Q: An arginine sits beside a tyrosine on one helix of our target, S-adenosylhomocysteine hydrolase from Burkholderiales, offering a positive charge next to an aromatic ring.

The target sequence, possibly a single domain, is: MATASIKQRISARIRSSKSSVFLRQEFDHFGGYRQVSRVIKELAELGQIMRVGYGVYVKARPSTISGKPVPEGALLDIGLEAMRKLGVKADIGTEARELRAGTSTQMPMSAVISVGKSRVRRAIAIGNRKIMYEKD

The starting design, a 70-residue minibinder, is: MNINEFEEKKERDKKLDQMLDEIKEIKKVLSSIKKKLKKFDSKKAKEISDIIKDIEEALERIMELIDDLD

A model of the two together, with the target as the first chain:
């Protein structure tokens, strides 16, 4: 029986995953670091994944309009899933709830994640939009 | 590519792989420490674990930079 290539195995892992977010170390068992990195670069060029931070990737697909990669999921959801995988308890930001409830007039301009007392600083971004961390 | 250029590339690739392997070992040690810290139900243990997570992110950044040294 023929054995799938490293690229085929990583692509299948990405496609079949229920989570849209991957930490780089989740791919380590497929091969050497640089060998896997070359495959990840190829898959990113094909629009199957996007790097959103150091060691953090998101499932993607090419835009039907521009052909450029579009992430599967909103930045806020991607950030929440990344926090889960990094072992950080996280929730949506307090101001977003207060603004929608009418108890504040200040509009949130970015995706805000409340992380309690965690010291997390992992930069997570798509284009010029980035996750902002709200700490206790 | 001539023989000298081939041998130089092979030696550079070996050094890059060695550095990346060394960093992966550091990550394993840090992960082991985090697991041991879970046995301590204290604020200090949680603070140390969070600091270790910051170090792990810095190591990911270093590995990406090493991968780009080519």
């Amino acid at each position: 029986m023929a054995t799938a290539s490293i690229k085929q195995r990583i692509s299948a892992r990405i496609r079949s995953s229920k989570s849209s977010v991957f930490l780089r170390q989740e791919f380590d068992h497929f091969g050497g670091y640089r060998q896997v990195s070359r495959v990840i670069k190829e898959l990113a060029e094909l629009g199957q994944i996007m790097r959103v931070g150091y060691g953090v990737y998101v499932k993607a697909r090419p835009s039907t309009i521009s052909g450029k990669p579009v992430p599967e999921g909103a930045l806020l959801d991607i950030g929440l899933e990344a926090m889960r995988k990094l072992g950080v308890k996280a929730d949506i930001g307090t101001e977003a709830r207060e603004l929608r409830a009418g108890t504040s007039t200040q509009m949130p301009m970015s995706a805000v994640i409340s992380v309690g007392k965690s010291r997390v600083r992992r930069a997570i971004a798509i284009g010029n939009r980035k996750i902002m961390y709200e700490k206790d | 590519m001539n023989i000298n250029e081939f041998e130089e590339k092979k030696e550079r690739d070996k050094k890059l792989d060695q550095m990346l392997d060394e960093i992966k070992e550091i990550k394993k040690v840090l992960s082991s420490i985090k697991k041991k810290l879970k046995k301590f139900d204290s604020k200090k243990a949680k603070e140390i674990s969070d600091i270790i997570k910051d170090i792990e992110e810095a190591l990911e950044r270093i590995m990406e930079l090493i991968d780009d040294l080519d």

What evidence do we have?

A: All structures and effects of substitutions are inferred from computed models, not measured. That arginine is the target's R34, and the binder has two helices.

Q: The start has no reliable pose, so its contacts are unknown. Quick check on binder L to E at position 16 with E to W at position 64: predicted gain, loss, or wash?

A: Loss. This variant finds no dependable placement either, so contacts cannot explain it.

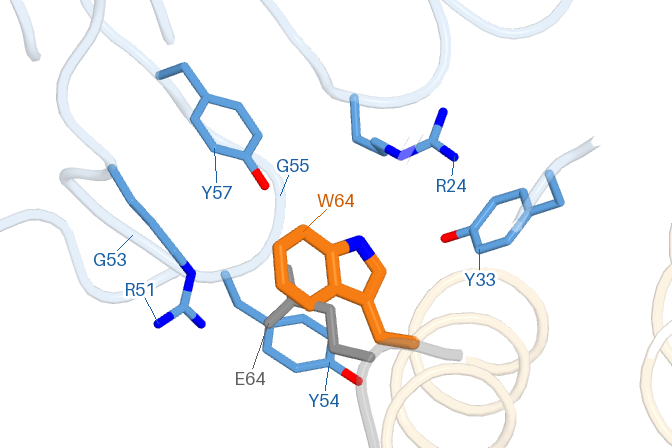
E to W at position 64 near target R51, Y54 and Y57, with the old side chain gray, the new one orange and target residues blue. These views use one predicted model apiece and draw its polar contacts as dashes; only those that persist from model to model count as bonds in the text.

Q: Tighter or looser predicted binding after D to P at position 50 and E to D at position 57, both in the second helix?

A: Looser, and still without a clear pose. Proline can disrupt a helix, but the substitutions aren't separated.

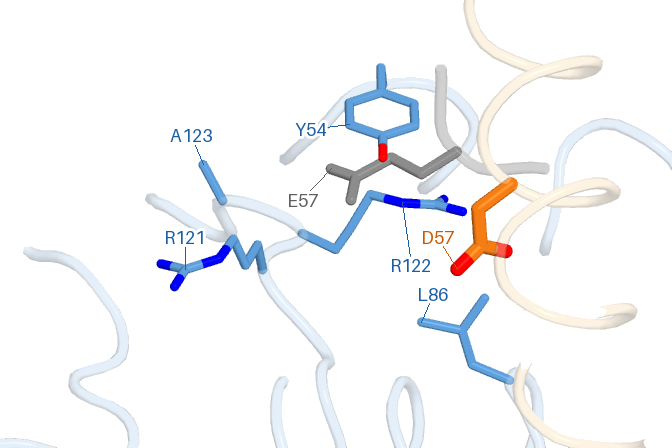
E to D at position 57 near target Y54, R122 and A123.

Q: What is the expected affinity change for K to Q at position 46, on the same helix?

A: An increase, and this becomes the working design, with a pose we can read. Q46 holds no lasting contact. Removing a positive charge may ease the approach to a site rich in arginine and lysine.

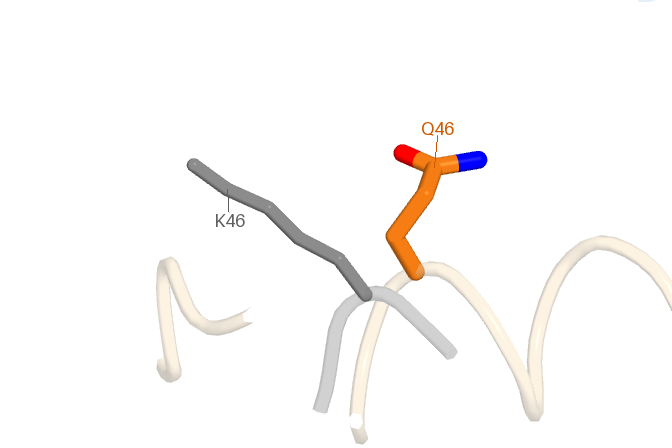
K to Q at position 46, with no target residue close enough to draw.

Q: In the first helix, L16 rests against target R34. D50 lies against target S118 and R119, hydrogen bonding to the R119 backbone. Is L to I at position 16 with D to T at position 50 a predicted improvement?

A: No, a large regression, with no trustworthy pose. Both new residues branch near the backbone, which helices tend to dislike, and threonine removes a charge suited to that basic loop.

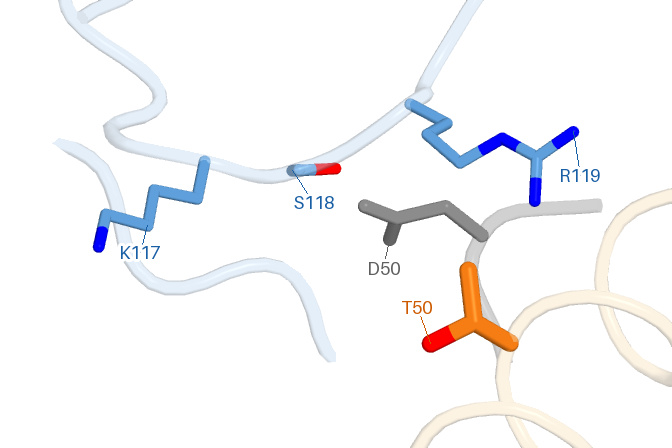
D to T at position 50 near target K117, S118 and R119.

Q: Binder L20 nestles against target Y33 and R34, and E60 against target Y54 and G55. Does L to M at position 20 with E to F at position 60 cost any predicted binding?

A: Yes, and the placement becomes uncertain. Methionine may fit less snugly, or phenylalanine may crowd the target's loop.

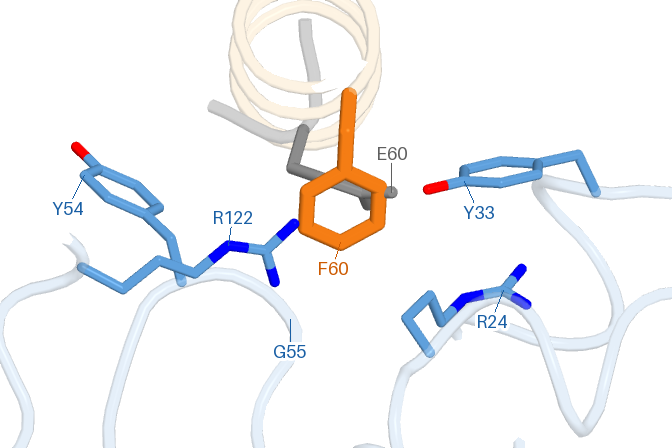
E to F at position 60 near target R24, Y54 and G55.

Q: Binder D13 forms a salt bridge with target R34. K53 hydrogen bonds to the target's G87 backbone and touches V88. After D to S at position 13 and K to F at position 53, how well should it bind?

A: Probably about as well as before. S13 hydrogen bonds to R34, and F53 lies against target V88 and V120. Binder D54 gains a salt bridge to target R119 while D50 and E57 lose backbone bonds, so the changes may cancel. The working design stays.

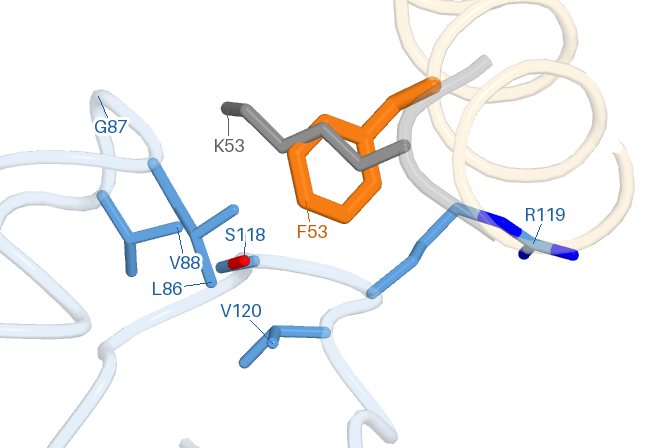
K to F at position 53 near target G87, V88 and V120.

Q: Binder R61 leans on and hydrogen bonds to target Y54. Take L to V at position 20, beside target Y33 and R34, with R to Q at position 61: predicted gain, loss, or wash?

A: Loss, with no settled pose. Valine may be too short to fill leucine's place, though both residues change.

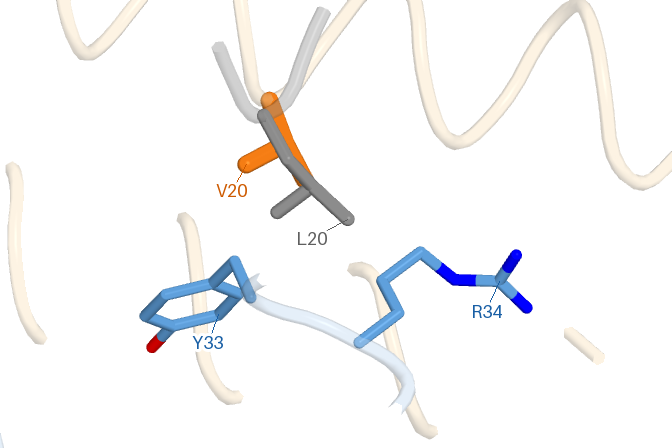
L to V at position 20 near target Y33 and R34.

Q: Binder D50 holds the target's R119 backbone, and D54 pairs with target R121. Is modelled binding tighter or looser after D to H at position 50 and D to Q at position 54?

A: Much looser, and the pose is unresolved. Removing two acids facing a basic loop plausibly sacrifices charge attraction.

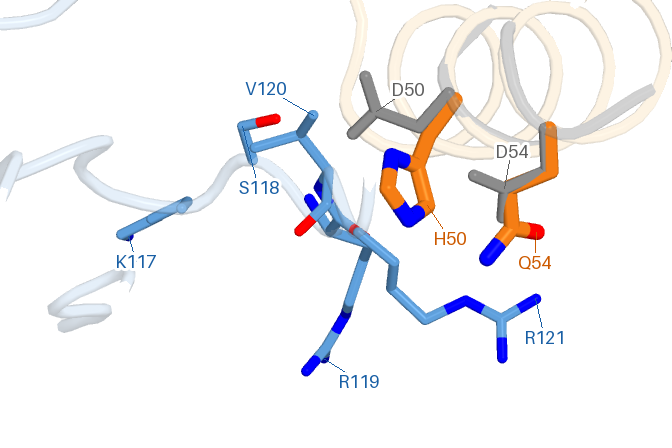
D to H at position 50 and D to Q at position 54, laid onto the earlier pose near target S118, R119 and R121.

Q: Binder D17 pairs with target R34, and R61 bonds to target Y54. What affinity change is expected from D to Q at position 17 with R to Q at position 61?

A: None to speak of, so neither is kept. Each glutamine still touches the same partner without the old polar link, while binder E57 and E64 gain bonds to the target's backbone. This points toward valine as the earlier problem.

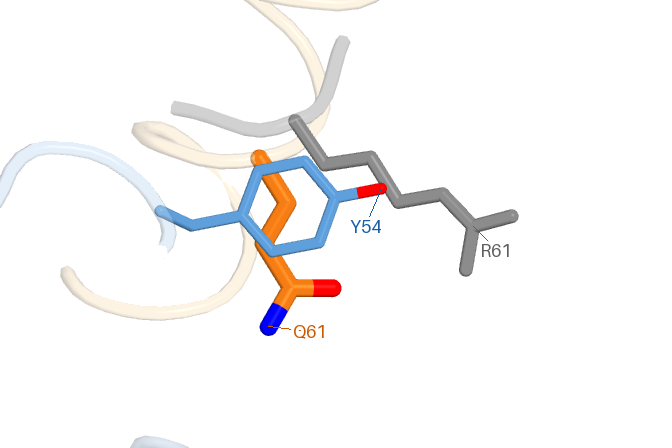
R to Q at position 61 near target Y54.

Q: Binder K27 only grazes target Q25. D67 rests on target Y33 and forms salt bridges with R34 and K41. Does K to L at position 27 with D to N at position 67 improve predicted binding?

A: No, it regresses and loses its defined pose. Asparagine keeps aspartate's shape without its charge, making those salt bridges a plausible cause, though leucine may contribute.

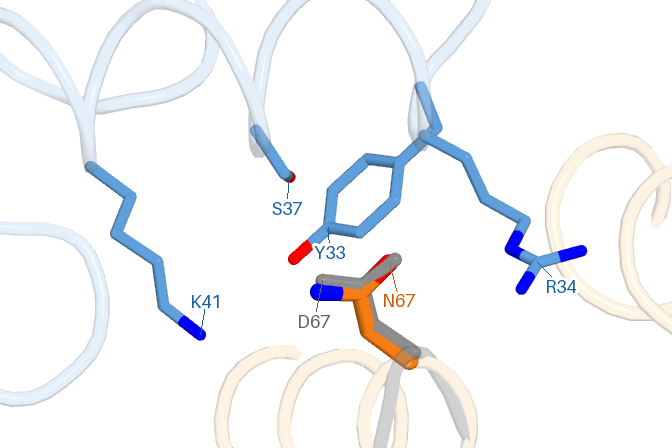
D to N at position 67 near target Y33, R34 and K41.

Q: Binder K43 has no lasting partner, and R61 sits against target Y54. Does K to R at position 43 with R to Y at position 61 cost anything in modelled binding?

A: Yes, binding drops and no clear placement emerges. A rigid ring may fit beside Y54 less easily than a flexible chain, but the cause is unresolved.

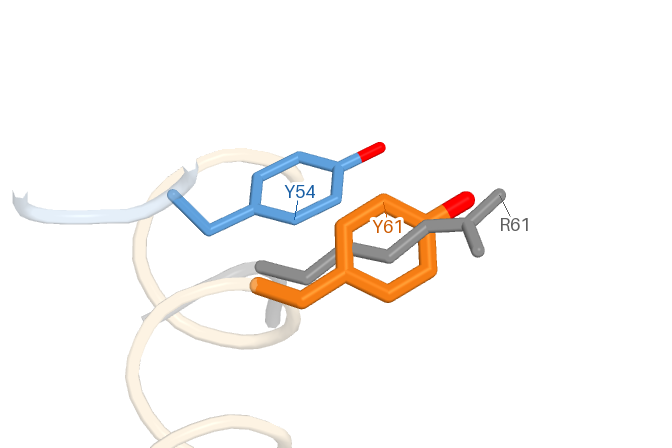
R to Y at position 61 near target Y54.

Q: Binder D68 pairs with target K41. After K to Q at the unpartnered position 43 and D to E at position 68, how well should it bind?

A: Probably about as well, and the working design stands. Neither new residue keeps a contact, suggesting that D68's salt bridge is dispensable.

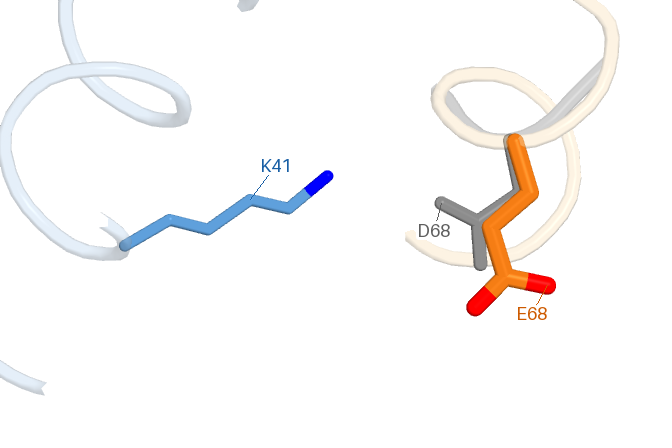
D to E at position 68 near target K41.

Q: Now L to F at position 20 alone, where leucine meets target Y33 and R34: predicted gain, loss, or wash?

A: Loss, and the pose becomes unreliable. This isolates position 20. Alongside methionine and valine, it suggests that leucine's shape matters beyond its hydrophobicity.

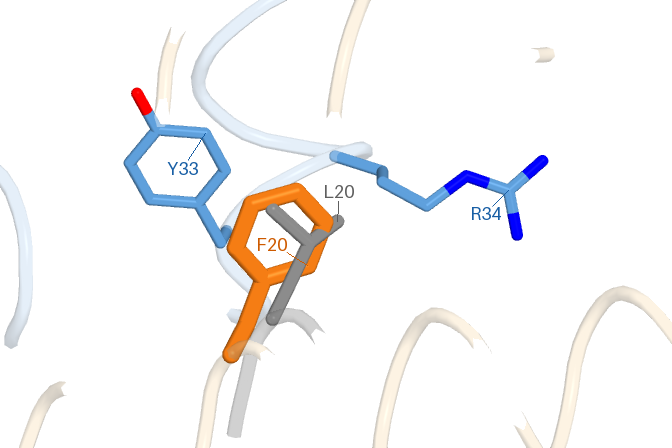
L to F at position 20 near target Y33 and R34.

Q: Binder L16 touches target R34, and E60 touches target Y54 and G55. Is predicted binding tighter or looser after L to I at position 16 and E to P at position 60?

A: Neither, really, so both are dropped. I16 still meets R34, and P60 sits against target Y54 and R122. Binder E57 gains bonds to the target's backbone, perhaps offsetting D17's lost salt bridge. Isoleucine's tolerance here casts suspicion on the earlier threonine at position 50.

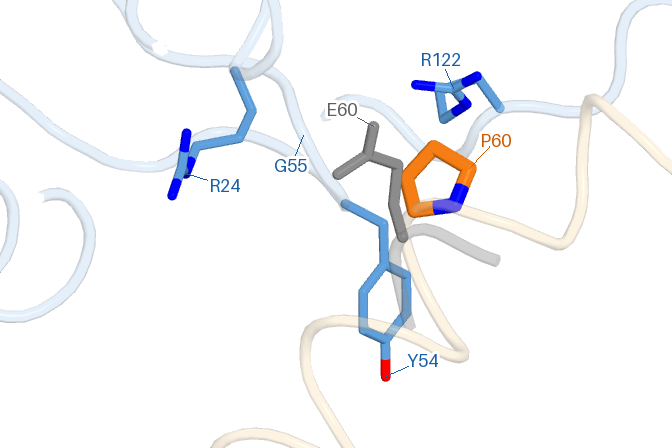
E to P at position 60 near target Y54, G55 and R122.

Q: Binder D17 pairs with target R34, and L20 lies against both Y33 and R34. What is the expected affinity change for D to Y at position 17 with L to W at position 20?

A: A large decrease, with no credible pose. Two bulky rings probably crowd this patch. Charge loss alone seems insufficient, since glutamine at position 17 is tolerated.

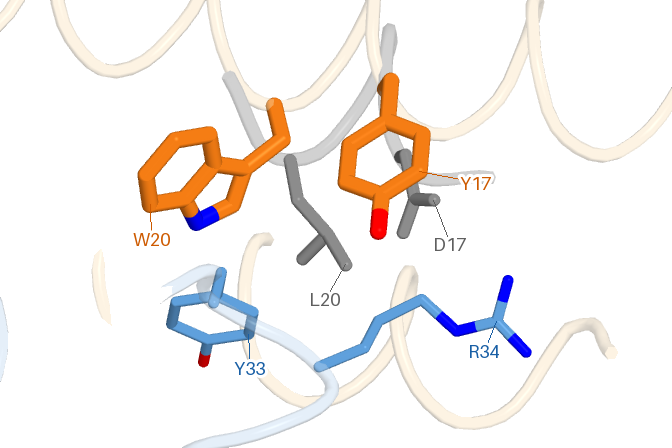
D to Y at position 17 and L to W at position 20 near target Y33 and R34.

Q: Binder D50 holds the target's R119 backbone. E57 lies along target Y54 and R122 and hydrogen bonds to the A123 backbone. Is D to L at position 50 with E to Y at position 57 a predicted improvement?

A: No, a regression, leaving the placement in doubt. Both give up carboxylates that can accept backbone hydrogen bonds, and either could be responsible.

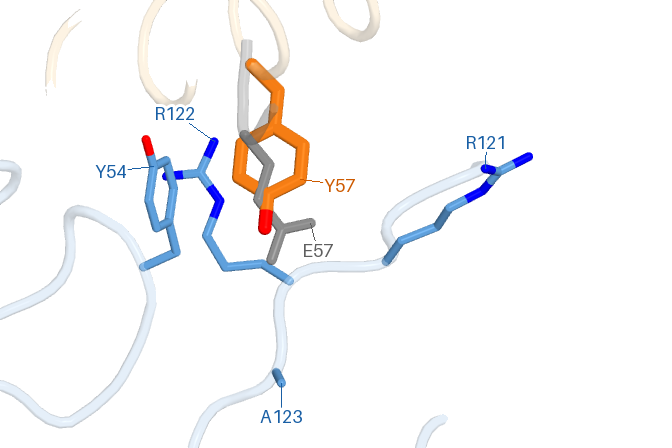
E to Y at position 57 near target Y54, R122 and A123.

Q: Binder K43 is unpartnered, while K53 meets target G87 and V88. Does K to D at position 43 with K to N at position 53 cost any predicted binding?

A: No, it gains a great deal and becomes the working design. D43 forms a salt bridge with target K117, and N53 brushes target L86, V88 and R122. Binder K34 bonds to the L86 backbone and Q46 reaches target S118, although R61 and D70 lose polar links. Earlier variants removing either lysine are neutral, so the new acid or the combined charge shift may be what helps.

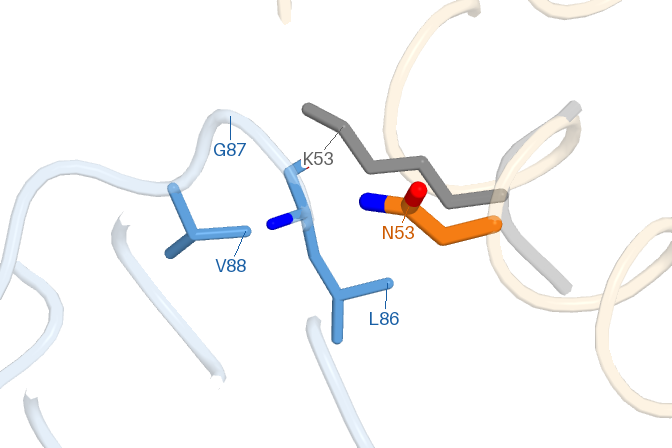
K to N at position 53 near target L86, G87 and V88.

Q: In the first helix, K24 touches target D28 and K27 skims target Q25. After K to Q at position 24 and K to Q at position 27, how well should it bind?

A: Probably better than before, and both join the working design. Q24 hydrogen bonds to D28 and rests on target Y33, while Q27 settles against Q25. Binder E60 reaches target R24, and D67 bonds to target S37. Less positive charge and a closer polar fit may both help.

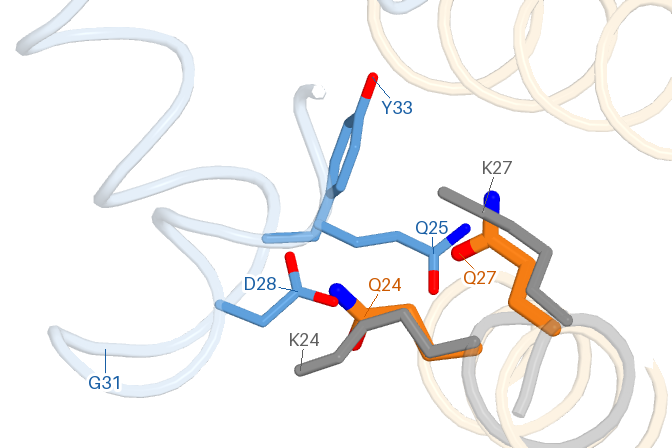
K to Q at positions 24 and 27 near target Q25, D28 and Y33.

Q: Binder E57 still spans target Y54 and R122 to the A123 backbone. E to D at position 57 alone: predicted gain, loss, or wash?

A: A large loss, so glutamate stays. D57 touches R122 and forms a salt bridge with it, but loses Y54 and A123. The charge is unchanged, so reach appears to matter.

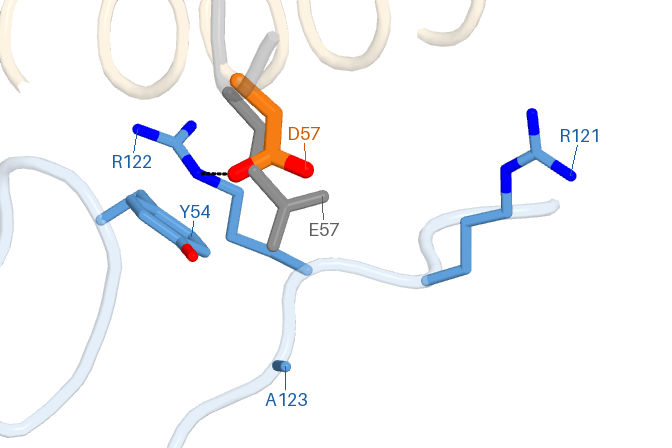
E to D at position 57 near target Y54, R122 and A123.

Q: Which design comes out best overall?

A: The one carrying Q24, Q27, D43, Q46 and N53, all replacing lysines. It is predicted to bind far better than the start, with a confidently modelled interface.

Its sequence is: MNINEFEEKKERDKKLDQMLDEIQEIQKVLSSIKKKLKKFDSDKAQEISDIINDIEEALERIMELIDDLD

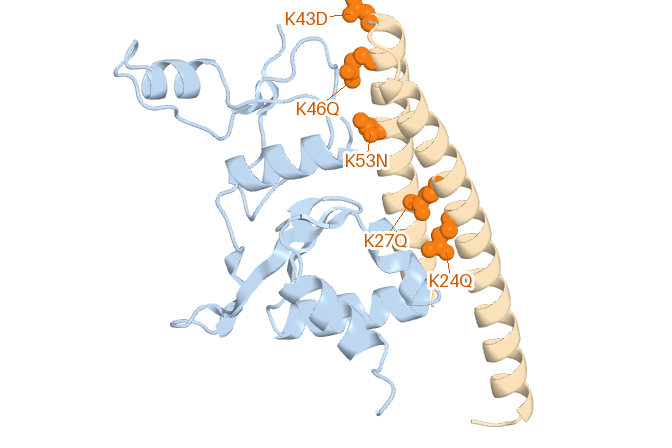
The final complex, with the target pale blue, the binder pale orange and side chains that differ from the start as orange spheres.

Q: What does this target want from a binder?

A: The predictions favor acids along the second helix, facing the target's basic surface: D43 at K117, D50 at S118 and R119, D54 at R121, and D67 at R34, R38 and K41. Most of that support comes from paired substitutions. The clearest individual preferences are E57, long enough to reach the target's A123 backbone, and L20, fitted against target Y33 and R34.

Neutral polar side chains suit binder positions 24, 27, 46 and 53, while 13, 16, 17, 60, 61 and 68 tolerate some change. The models argue against surplus lysines facing this site, aromatic bulk at position 20, stripping the acids from positions 50, 54 and 67, and shortening the glutamate at position 57.